A glutamate at the end of a helix stands out in this site on the condensin complex subunit 1 C-terminal domain-containing protein from Salmoninae. Its carboxylate gathers hydrogen bonds and a salt bridge from the starting nanobody, while nonpolar patches lie on either side. All structures here are computed, and every gain or loss in binding is a prediction, not a measurement.

Target sequence: MYACGAHDLGLNFINELIVRFCHCPKWVGRQAFAFICQAIVEEDCMPMDQFAQHLLPSLLSLSSDPVANVRVLVAKALRQSVMEKAYFKEPGSAYSDELEETVMALQADKDRDSHGISSDA

Starting nanobody: DVQLVESGGGVVQPGGSLRLSCVASGYSLIDSLVGWYRQAPGKEREKVAHIFLLGITLYADSAKGRFTISRDESKNTVYLQMNSLRPEDTAAYYCRAIDFPRYASYWGQGTLVTVSS

Predicted starting complex, target first:
């Protein structure tokens, strides 16, 4: 079982992920941030309270990204990985309500944007 | 096409050492999360060690202090140095790479490690 916490990955590393990927001017970099978050959650690379504190706000900020491909990956990371963790399923948790609302908004958006989406490099 | 090829497995006495290699072809490991996993007969596959982009490493409790994951960028290779091996380390060892820019992941075919007298 992995040693857990933001300290194991290092706060400098986490800030570098946010700057390099979440705030990347190119959409493929922002899409990669969502996938990195998904991988961190699926591979249990950090405790979920630390993920919620240090990475989840940035991941959620991409739910309104101008590029649909980024929003699709945010939705995938949330539905398939983040929301499957017990930490985020606790009844009445602020995270549970916010995550559900975000995924519902992304599902509606994905349906509208599924036609005619082109890939950009 | 992308391939990951593991090597370095074999039979070793308790207390011995092995170095596993995972060589990637078809893409660069530099912007990847690369992990070693193992599966003993009749058990679920478990994580052993990961190396992130920028060189950050993570270890399972069972590996910490005995195993070292490292990367040689010039050879596009990730290593797992396994020291102080024990019979419970006997397993098939698999390399997995998560390619963040391409939204893809890849598995190697595995290499067998047997630790027995």
């Amino acid at each position: 079982m992995y040693a857990c916490g933001a300290h194991d990955l290092g706060l400098n590393f986490i800030n570098e992920l946010i700057v390099r990927f979440c705030h990347c001017p190119k959409w493929v970099g922002r899409q990669a941030f969502a996938f990195i978050c998904q991988a961190i959650v699926e591979e249990d690379c950090m405790p979920m309270d630390q993920f919620a504190q240090h990475l989840l706000p940035s991941l959620l900020s991409l739910s309104s990204d101008p590029v649909a491909n980024v929003r699709v990956l945010v939705a995938k990371a949330l539905r398939q990985s983040v929301m499957e963790k017990a930490y985020f399923k606790e009844p009445g948790s602020a995270y549970s309500d916010e995550l559900e609302e975000t995924v519902m908004a992304l599902q509606a958006d994905k349906d509208r944007d599924s036609h005619g989406i082109s890939s950009d490099a | 096409d992308v391939q990951l090829v593991e090597s370095g497995g074999g039979v070793v006495q308790p207390g011995g050492s092995l170095r596993l290699s995972c060589v990637a072809s078809g893409y660069s490991l530099i912007d990847s999360l690369v992990g070693w996993y193992r599966q003993a007969p009749g058990k679920e596959r478990e994580k052993v060690a990961h190396i992130f982009l920028l060189g950050i490493t993570l270890y399972a409790d069972s590996a910490k202090g005995r195993f070292t994951i490292s990367r040689d960028e010039s050879k596009n290779t990730v290593y797992l140095q396994m020291n102080s091996l024990r019979p419970e380390d006997t397993a098939a060892y698999y390399c997995r790479a998560i390619d963040f820019p391409r939204y893809a992941s890849y598995w190697g075919q595995g290499t067998l490690v047997t630790v027995s007298s």

Residues are numbered sequentially along each chain, not by an antibody scheme. The glutamate is the target's E43, and its polar partners are the binder's Y37, H50 and R96. The binder's CDR2 loop covers the patch around target F13, and CDR3 covers the one around target F35. Each mutant is made from the best design so far, called the template, and is ranked against it. Substitutions always refer to the binder.

The first mutant carries I98V, shortening a CDR3 isoleucine that rests against the target's F35. It ranks far worse, and no reliable binding pose emerges. Valine is only one carbon smaller, so this position seems to need a side chain with enough reach to meet the target helix.

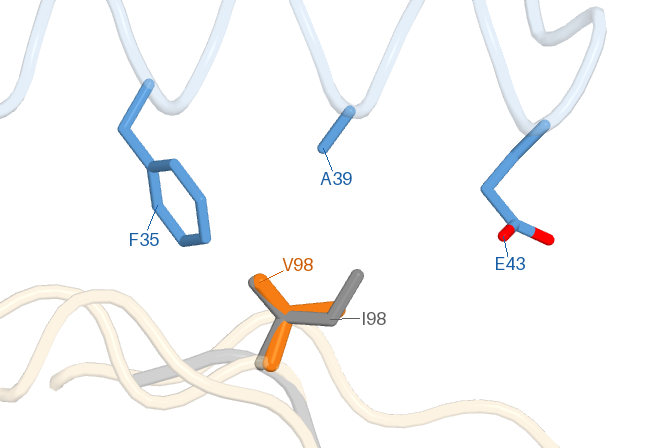
I98V beside target F35, A39 and E43, with the old side chain in gray, the new one in orange and target residues in blue. Here and below, any dashes link polar atoms that lie close in one sampled model; the text goes by what most predictions agree on, which may be fewer bonds.

F52I replaces a CDR2 phenylalanine nestled among the target's L9, F13, I40 and C45. This mutant also ranks far worse, with no dependable placement on the target. Isoleucine is nonpolar too, but its short, branched shape probably cannot fill the space occupied by a flat ring.

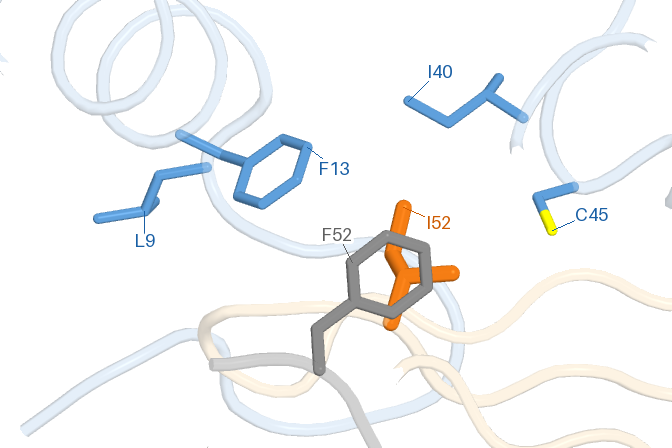
F52I among target L9, F13, I40 and C45.

In CDR3, F100 lies across the target's F35, I36 and A39, and F100N exchanges it for a small amide. The ranking is far worse and the pose becomes uncertain. These hydrocarbon side chains offer asparagine no hydrogen bonds to make up for the lost ring.

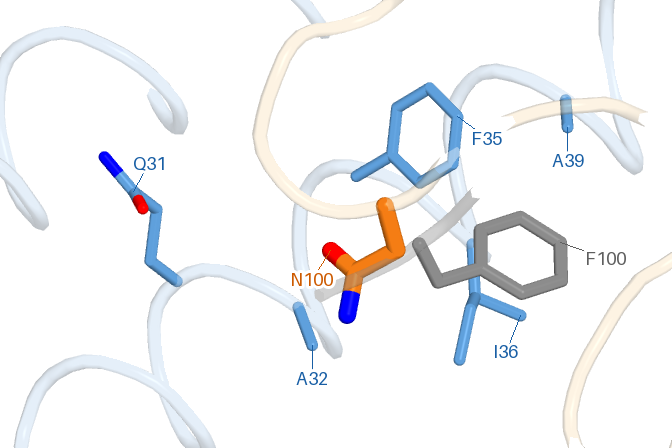
F100N with target Q31, A32, F35, I36 and A39.

L58D puts a carboxylate in CDR2 where leucine touches the target's loop residues Y2, L9 and C45. The result ranks far worse and lacks a convincing pose. Taking a charge out of water is costly, and this largely nonpolar surface probably offers little in return.

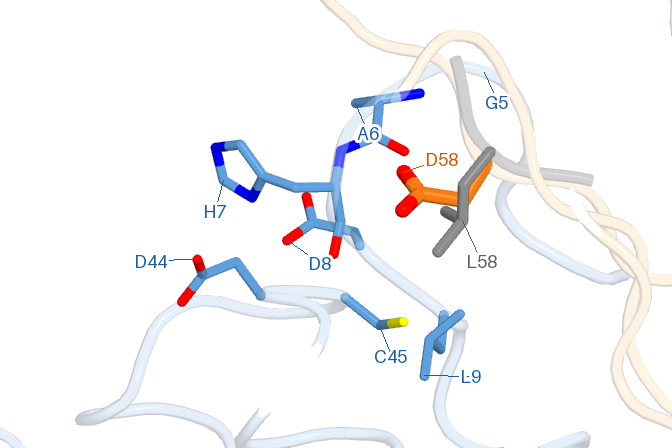
L58D near target G5, A6, H7, D8, L9, D44 and C45.

L53R introduces a long, positive side chain in place of a CDR2 leucine that leans on target F13. It ranks far worse, and its binding mode is unresolved. Arginine may suit this nonpolar contact poorly, and the like charge of the target's nearby R20 could add to the cost.

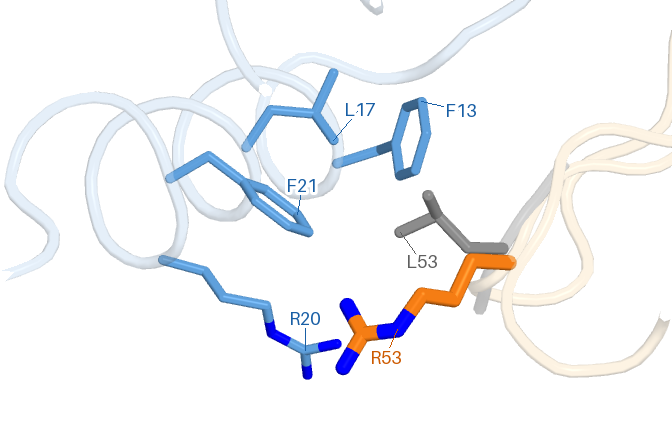
L53R laid onto the template's pose, with target F13, L17, R20 and F21.

The next mutant combines Y59L and I98F. The CDR2 tyrosine only grazes the target's M1, Y2 and A3, while the isoleucine meets target F35. Together the substitutions rank better, and both enter the template. L59 merely brushes target C4, but F98 reaches target A39 and E43. Elsewhere, binder L53 gains contact with target L17, and binder Y103 with target K76. A larger residue filling more space at 98 would fit the earlier valine result, although neither substitution is tested alone and the credit cannot be divided.

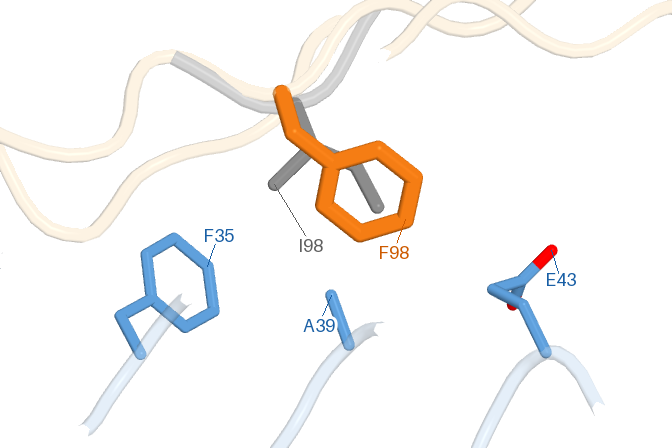
I98F with target F35, A39 and E43.

F52Y adds a hydroxyl to the ring enclosed by target L9, F13, I40 and C45. The mutant ranks far worse, and no trustworthy pose is found. The pocket may have neither room nor a hydrogen-bond partner for the extra oxygen. Taken with F52I, this suggests that it selects for both shape and nonpolar character.

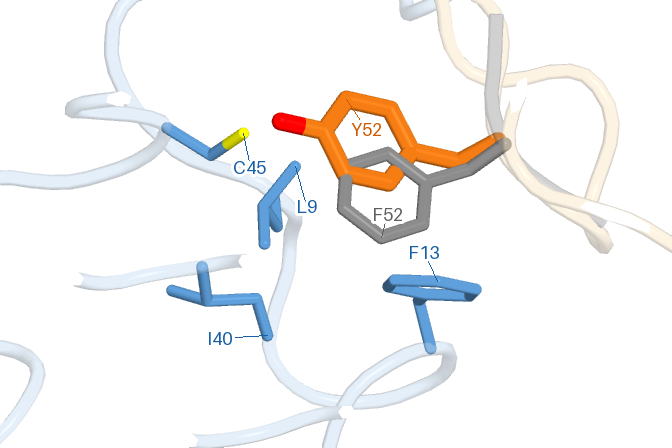
F52Y laid onto the template's pose, amid target L9, F13, I40 and C45.

A104G removes the methyl group from a CDR3 alanine that makes only glancing contact with target F35. This ranks better and becomes the template. Glycine is just as peripheral, but binder L53 regains contact with target F13. The local contacts do not explain the gain; perhaps a more permissive backbone lets CDR3 settle more comfortably.

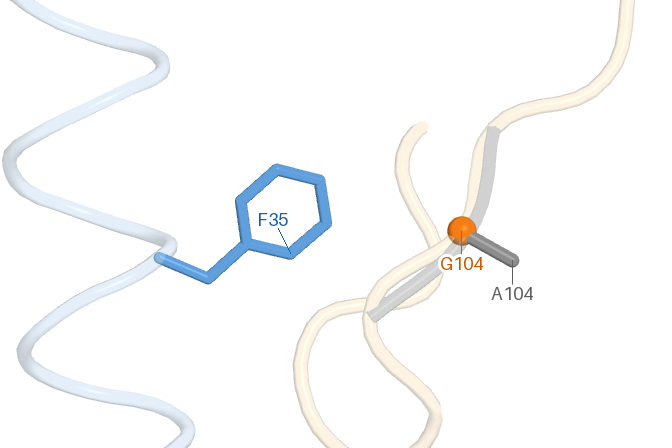
A104G next to target F35.

D99N neutralizes a CDR3 aspartate that scarcely meets target F35. Small as the substitution is, it ranks far worse. Asparagine remains at the margin, and binder Y103 gains packing and a hydrogen bond with target Q31. However, the salt bridge from binder D31 to target R20 disappears, as do the contacts of binder L54 with target F13 and binder F100 with target A32. These scattered effects suggest that the aspartate helps hold the binder's loops in shape.

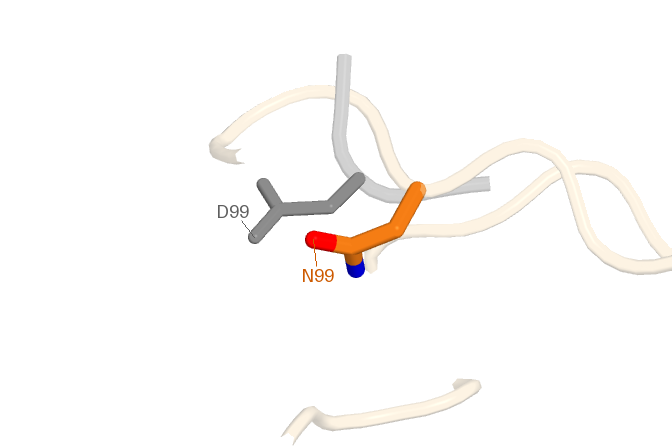
D99N, with no target residue close enough to be drawn.

F52Y returns on the template that now includes G104, where the phenylalanine touches target F13, I40 and C45. Again it ranks far worse, without a settled pose. The change in CDR3 has apparently made this pocket no more hospitable to a hydroxyl.

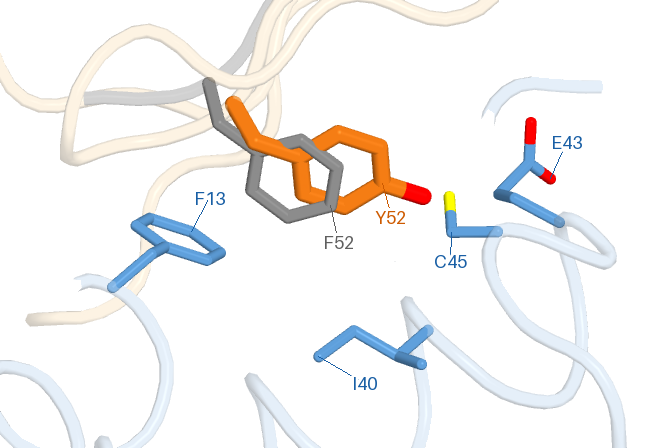
F52Y laid onto the template's pose, with target F13, I40, E43 and C45.

L59I rearranges the branching of a CDR2 side chain that only skims target Y2. The ranking is essentially unchanged, and the template keeps leucine. Isoleucine makes the same faint contact, so the target probably has little means of telling them apart.

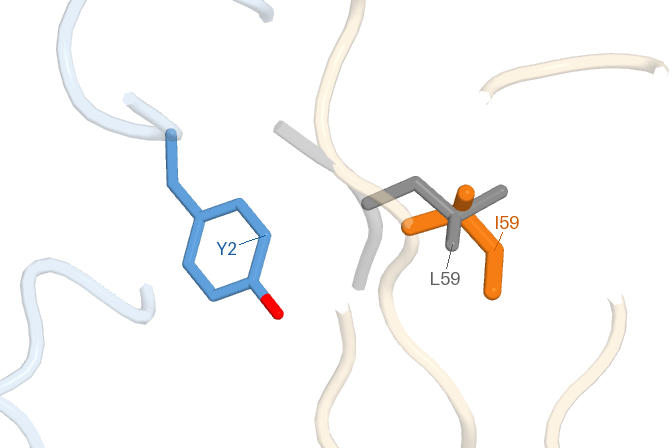
L59I beside target Y2.

F52Y is then paired with F98W. The phenylalanine at 52 adjoins target F13, I40 and C45, and the one at 98 spans target F35, A39 and E43. The pair ranks far worse and yields no credible pose. Since F52Y does that by itself, the mutant says little about whether tryptophan could fit at 98.

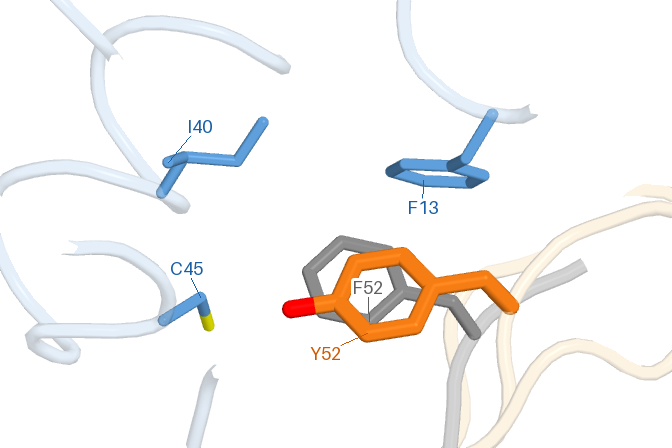
F52Y in the double mutant, with target F13, I40 and C45.

Y103R and G104S alter neighboring CDR3 positions. The tyrosine lies against target F35, L73 and K76 and hydrogen-bonds to target Q38, whereas the glycine hardly reaches F35. This combination ranks far worse. Arginine turns toward target Q31, A32 and F35, hydrogen-bonding to Q31 and giving up the tyrosine's other partners. Serine stays peripheral, and binder F100 loses target A32 and A39. Loss of the ring is a plausible cause, but so is restoring a side chain where glycine had helped.

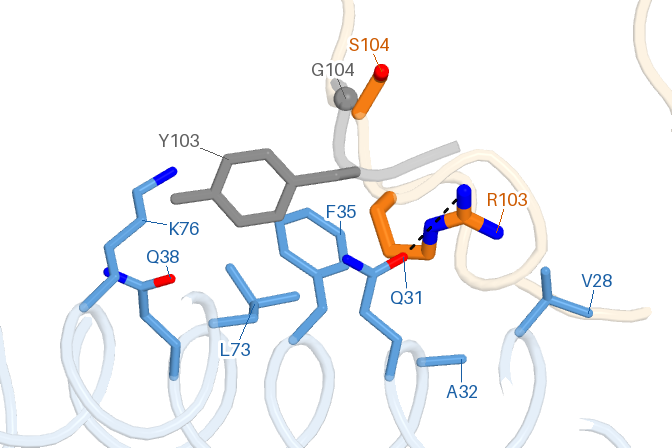
Y103R and G104S with target V28, Q31, A32, F35, Q38, L73 and K76.

D31S removes the CDR1 carboxylate that forms a salt bridge with target R20. The mutant ranks far worse. Serine finds no lasting partner, and binder F100 loses touch with target A32. A short, neutral side chain cannot replace the charge pair, which likely secures this edge of the interface.

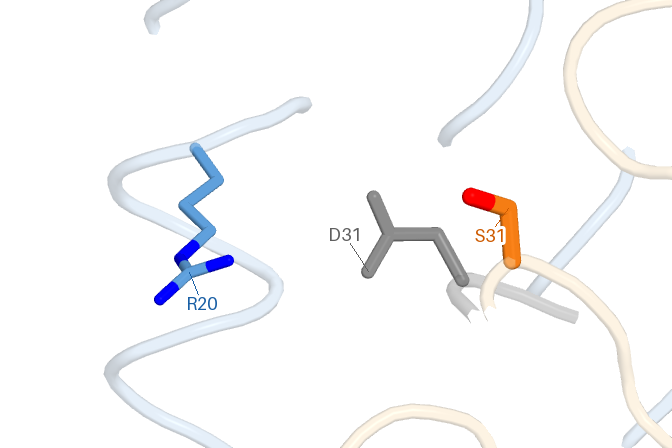
D31S opposite target R20.

F100I places a branched hydrocarbon where the ring covers target A32, F35, I36 and A39. It too ranks far worse. Isoleucine retains these partners except A39, but the wider interface shifts. Binder D31 loses its salt bridge to target R20, and binder K47 trades its contact with target E43 and salt bridge to D44 for a hydrogen bond to the D44 backbone. New contacts from binder L53 to target I36 and binder Y103 to target Q31 do not compensate. Since both asparagine and isoleucine fall short, the breadth of the ring probably matters as well as its hydrophobicity.

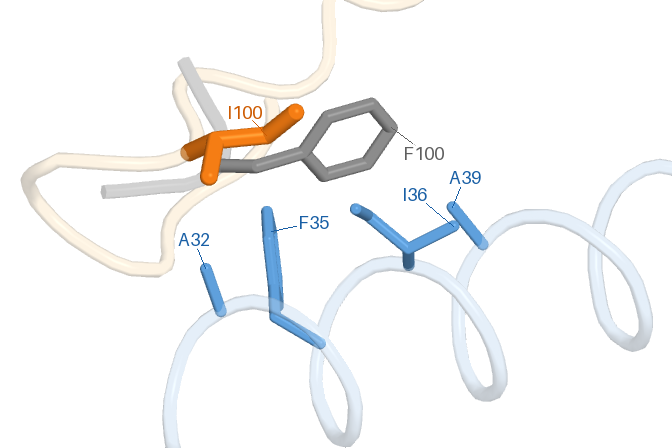
F100I against target A32, F35, I36 and A39.

L53D brings a negative charge to the leucine position that now contacts target F13 and L17. The ranking is far worse, with no well-defined pose. Aspartate might have paired with the target's nearby R20, yet it fares as poorly as arginine. Loss of nonpolar packing is an explanation that fits both charges.

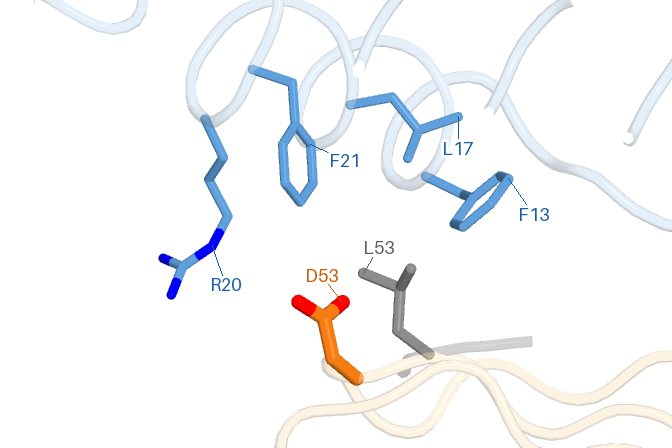
L53D near target F13, L17, R20 and F21.

I56P substitutes proline for a CDR2 isoleucine in contact with target L9 and F13. The mutant ranks better and is adopted as the template. Proline keeps F13 but gives up L9, and binder L53 also moves off F13, so added contact cannot account for the gain. Proline restricts the backbone and may hold CDR2 in a shape suited to the site.

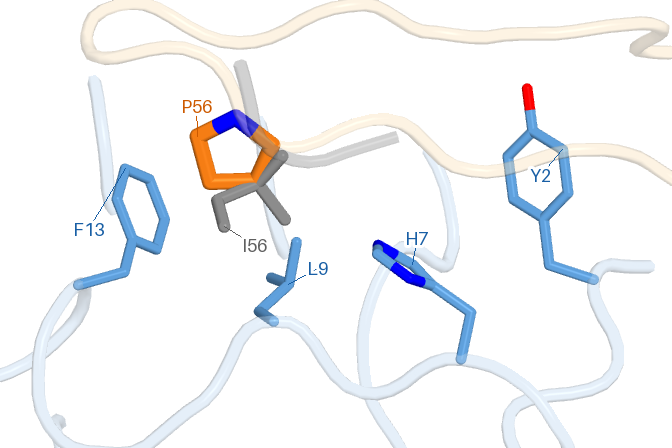
I56P with target Y2, H7, L9 and F13.

L58D is revisited on this template, where the leucine sits among target Y2, H7, L9 and C45. Once more it ranks far worse. This time a pose is obtained, with aspartate only loosely approaching target H7, D44 and C45. Binder K47 gains a hydrogen bond to the backbone of target E43, but loses its packing with Y2 and E43 and its salt bridge to D44. Repulsion from the target's D44 may compound the loss of leucine's packing.

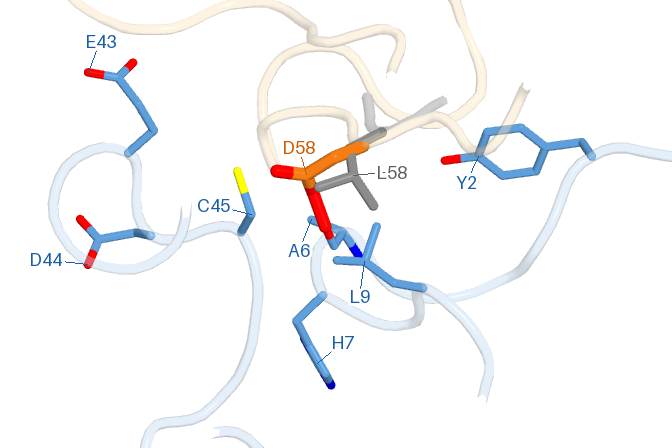
L58D with target Y2, A6, H7, L9, E43, D44 and C45.

The best design overall carries I56P, Y59L, I98F and A104G. It ranks far better than the starting nanobody, and its interface is predicted with confidence.

Final sequence: DVQLVESGGGVVQPGGSLRLSCVASGYSLIDSLVGWYRQAPGKEREKVAHIFLLGPTLLADSAKGRFTISRDESKNTVYLQMNSLRPEDTAAYYCRAFDFPRYGSYWGQGTLVTVSS

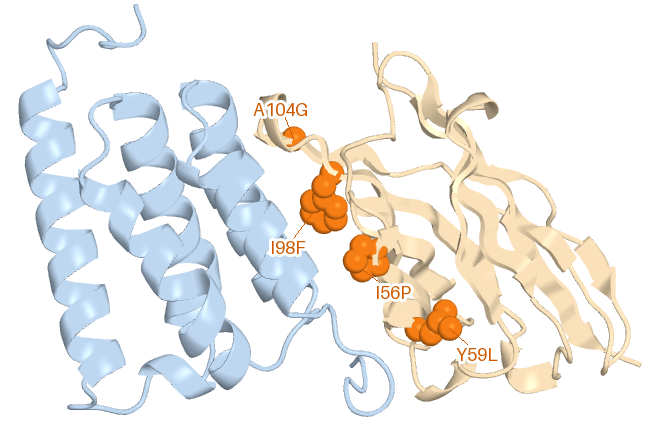
The final complex, with the target in pale blue, the binder in pale orange and the side chains that differ from the start as orange spheres.

For this target, the predictions favor a binder that covers both nonpolar patches with closely fitting side chains. On the CDR2 side, that means phenylalanine at 52 among target L9, F13, I40 and C45, leucine at 53 against target L17 and F21, and leucine at 58 against the target's N-terminal loop. On the CDR3 side, it means aromatic residues around target F35. Phenylalanine at 100 has the clearest support, while the evidence for phenylalanine at 98 and tyrosine at 103 comes from paired substitutions.

The favored polar contacts include the salt bridge from binder D31 to target R20. The final model also keeps binder Y37, H50 and R96 around target E43, and binder K47 paired with target D44, though none of those four binder residues was varied. Proline at 56, aspartate at 99 and glycine at 104 are preferred, probably for their effects on loop shape, while 59 accepts leucine or isoleucine.

The predictions argue against charge at 53, aspartate at 58, a hydroxyl on the ring at 52, smaller side chains at 52, 98 or 100, and neutralizing 31 or 99. They also give no reason to pursue a hydrogen bond to target Q31, which appears in several mutants that lose contacts elsewhere and rank far worse.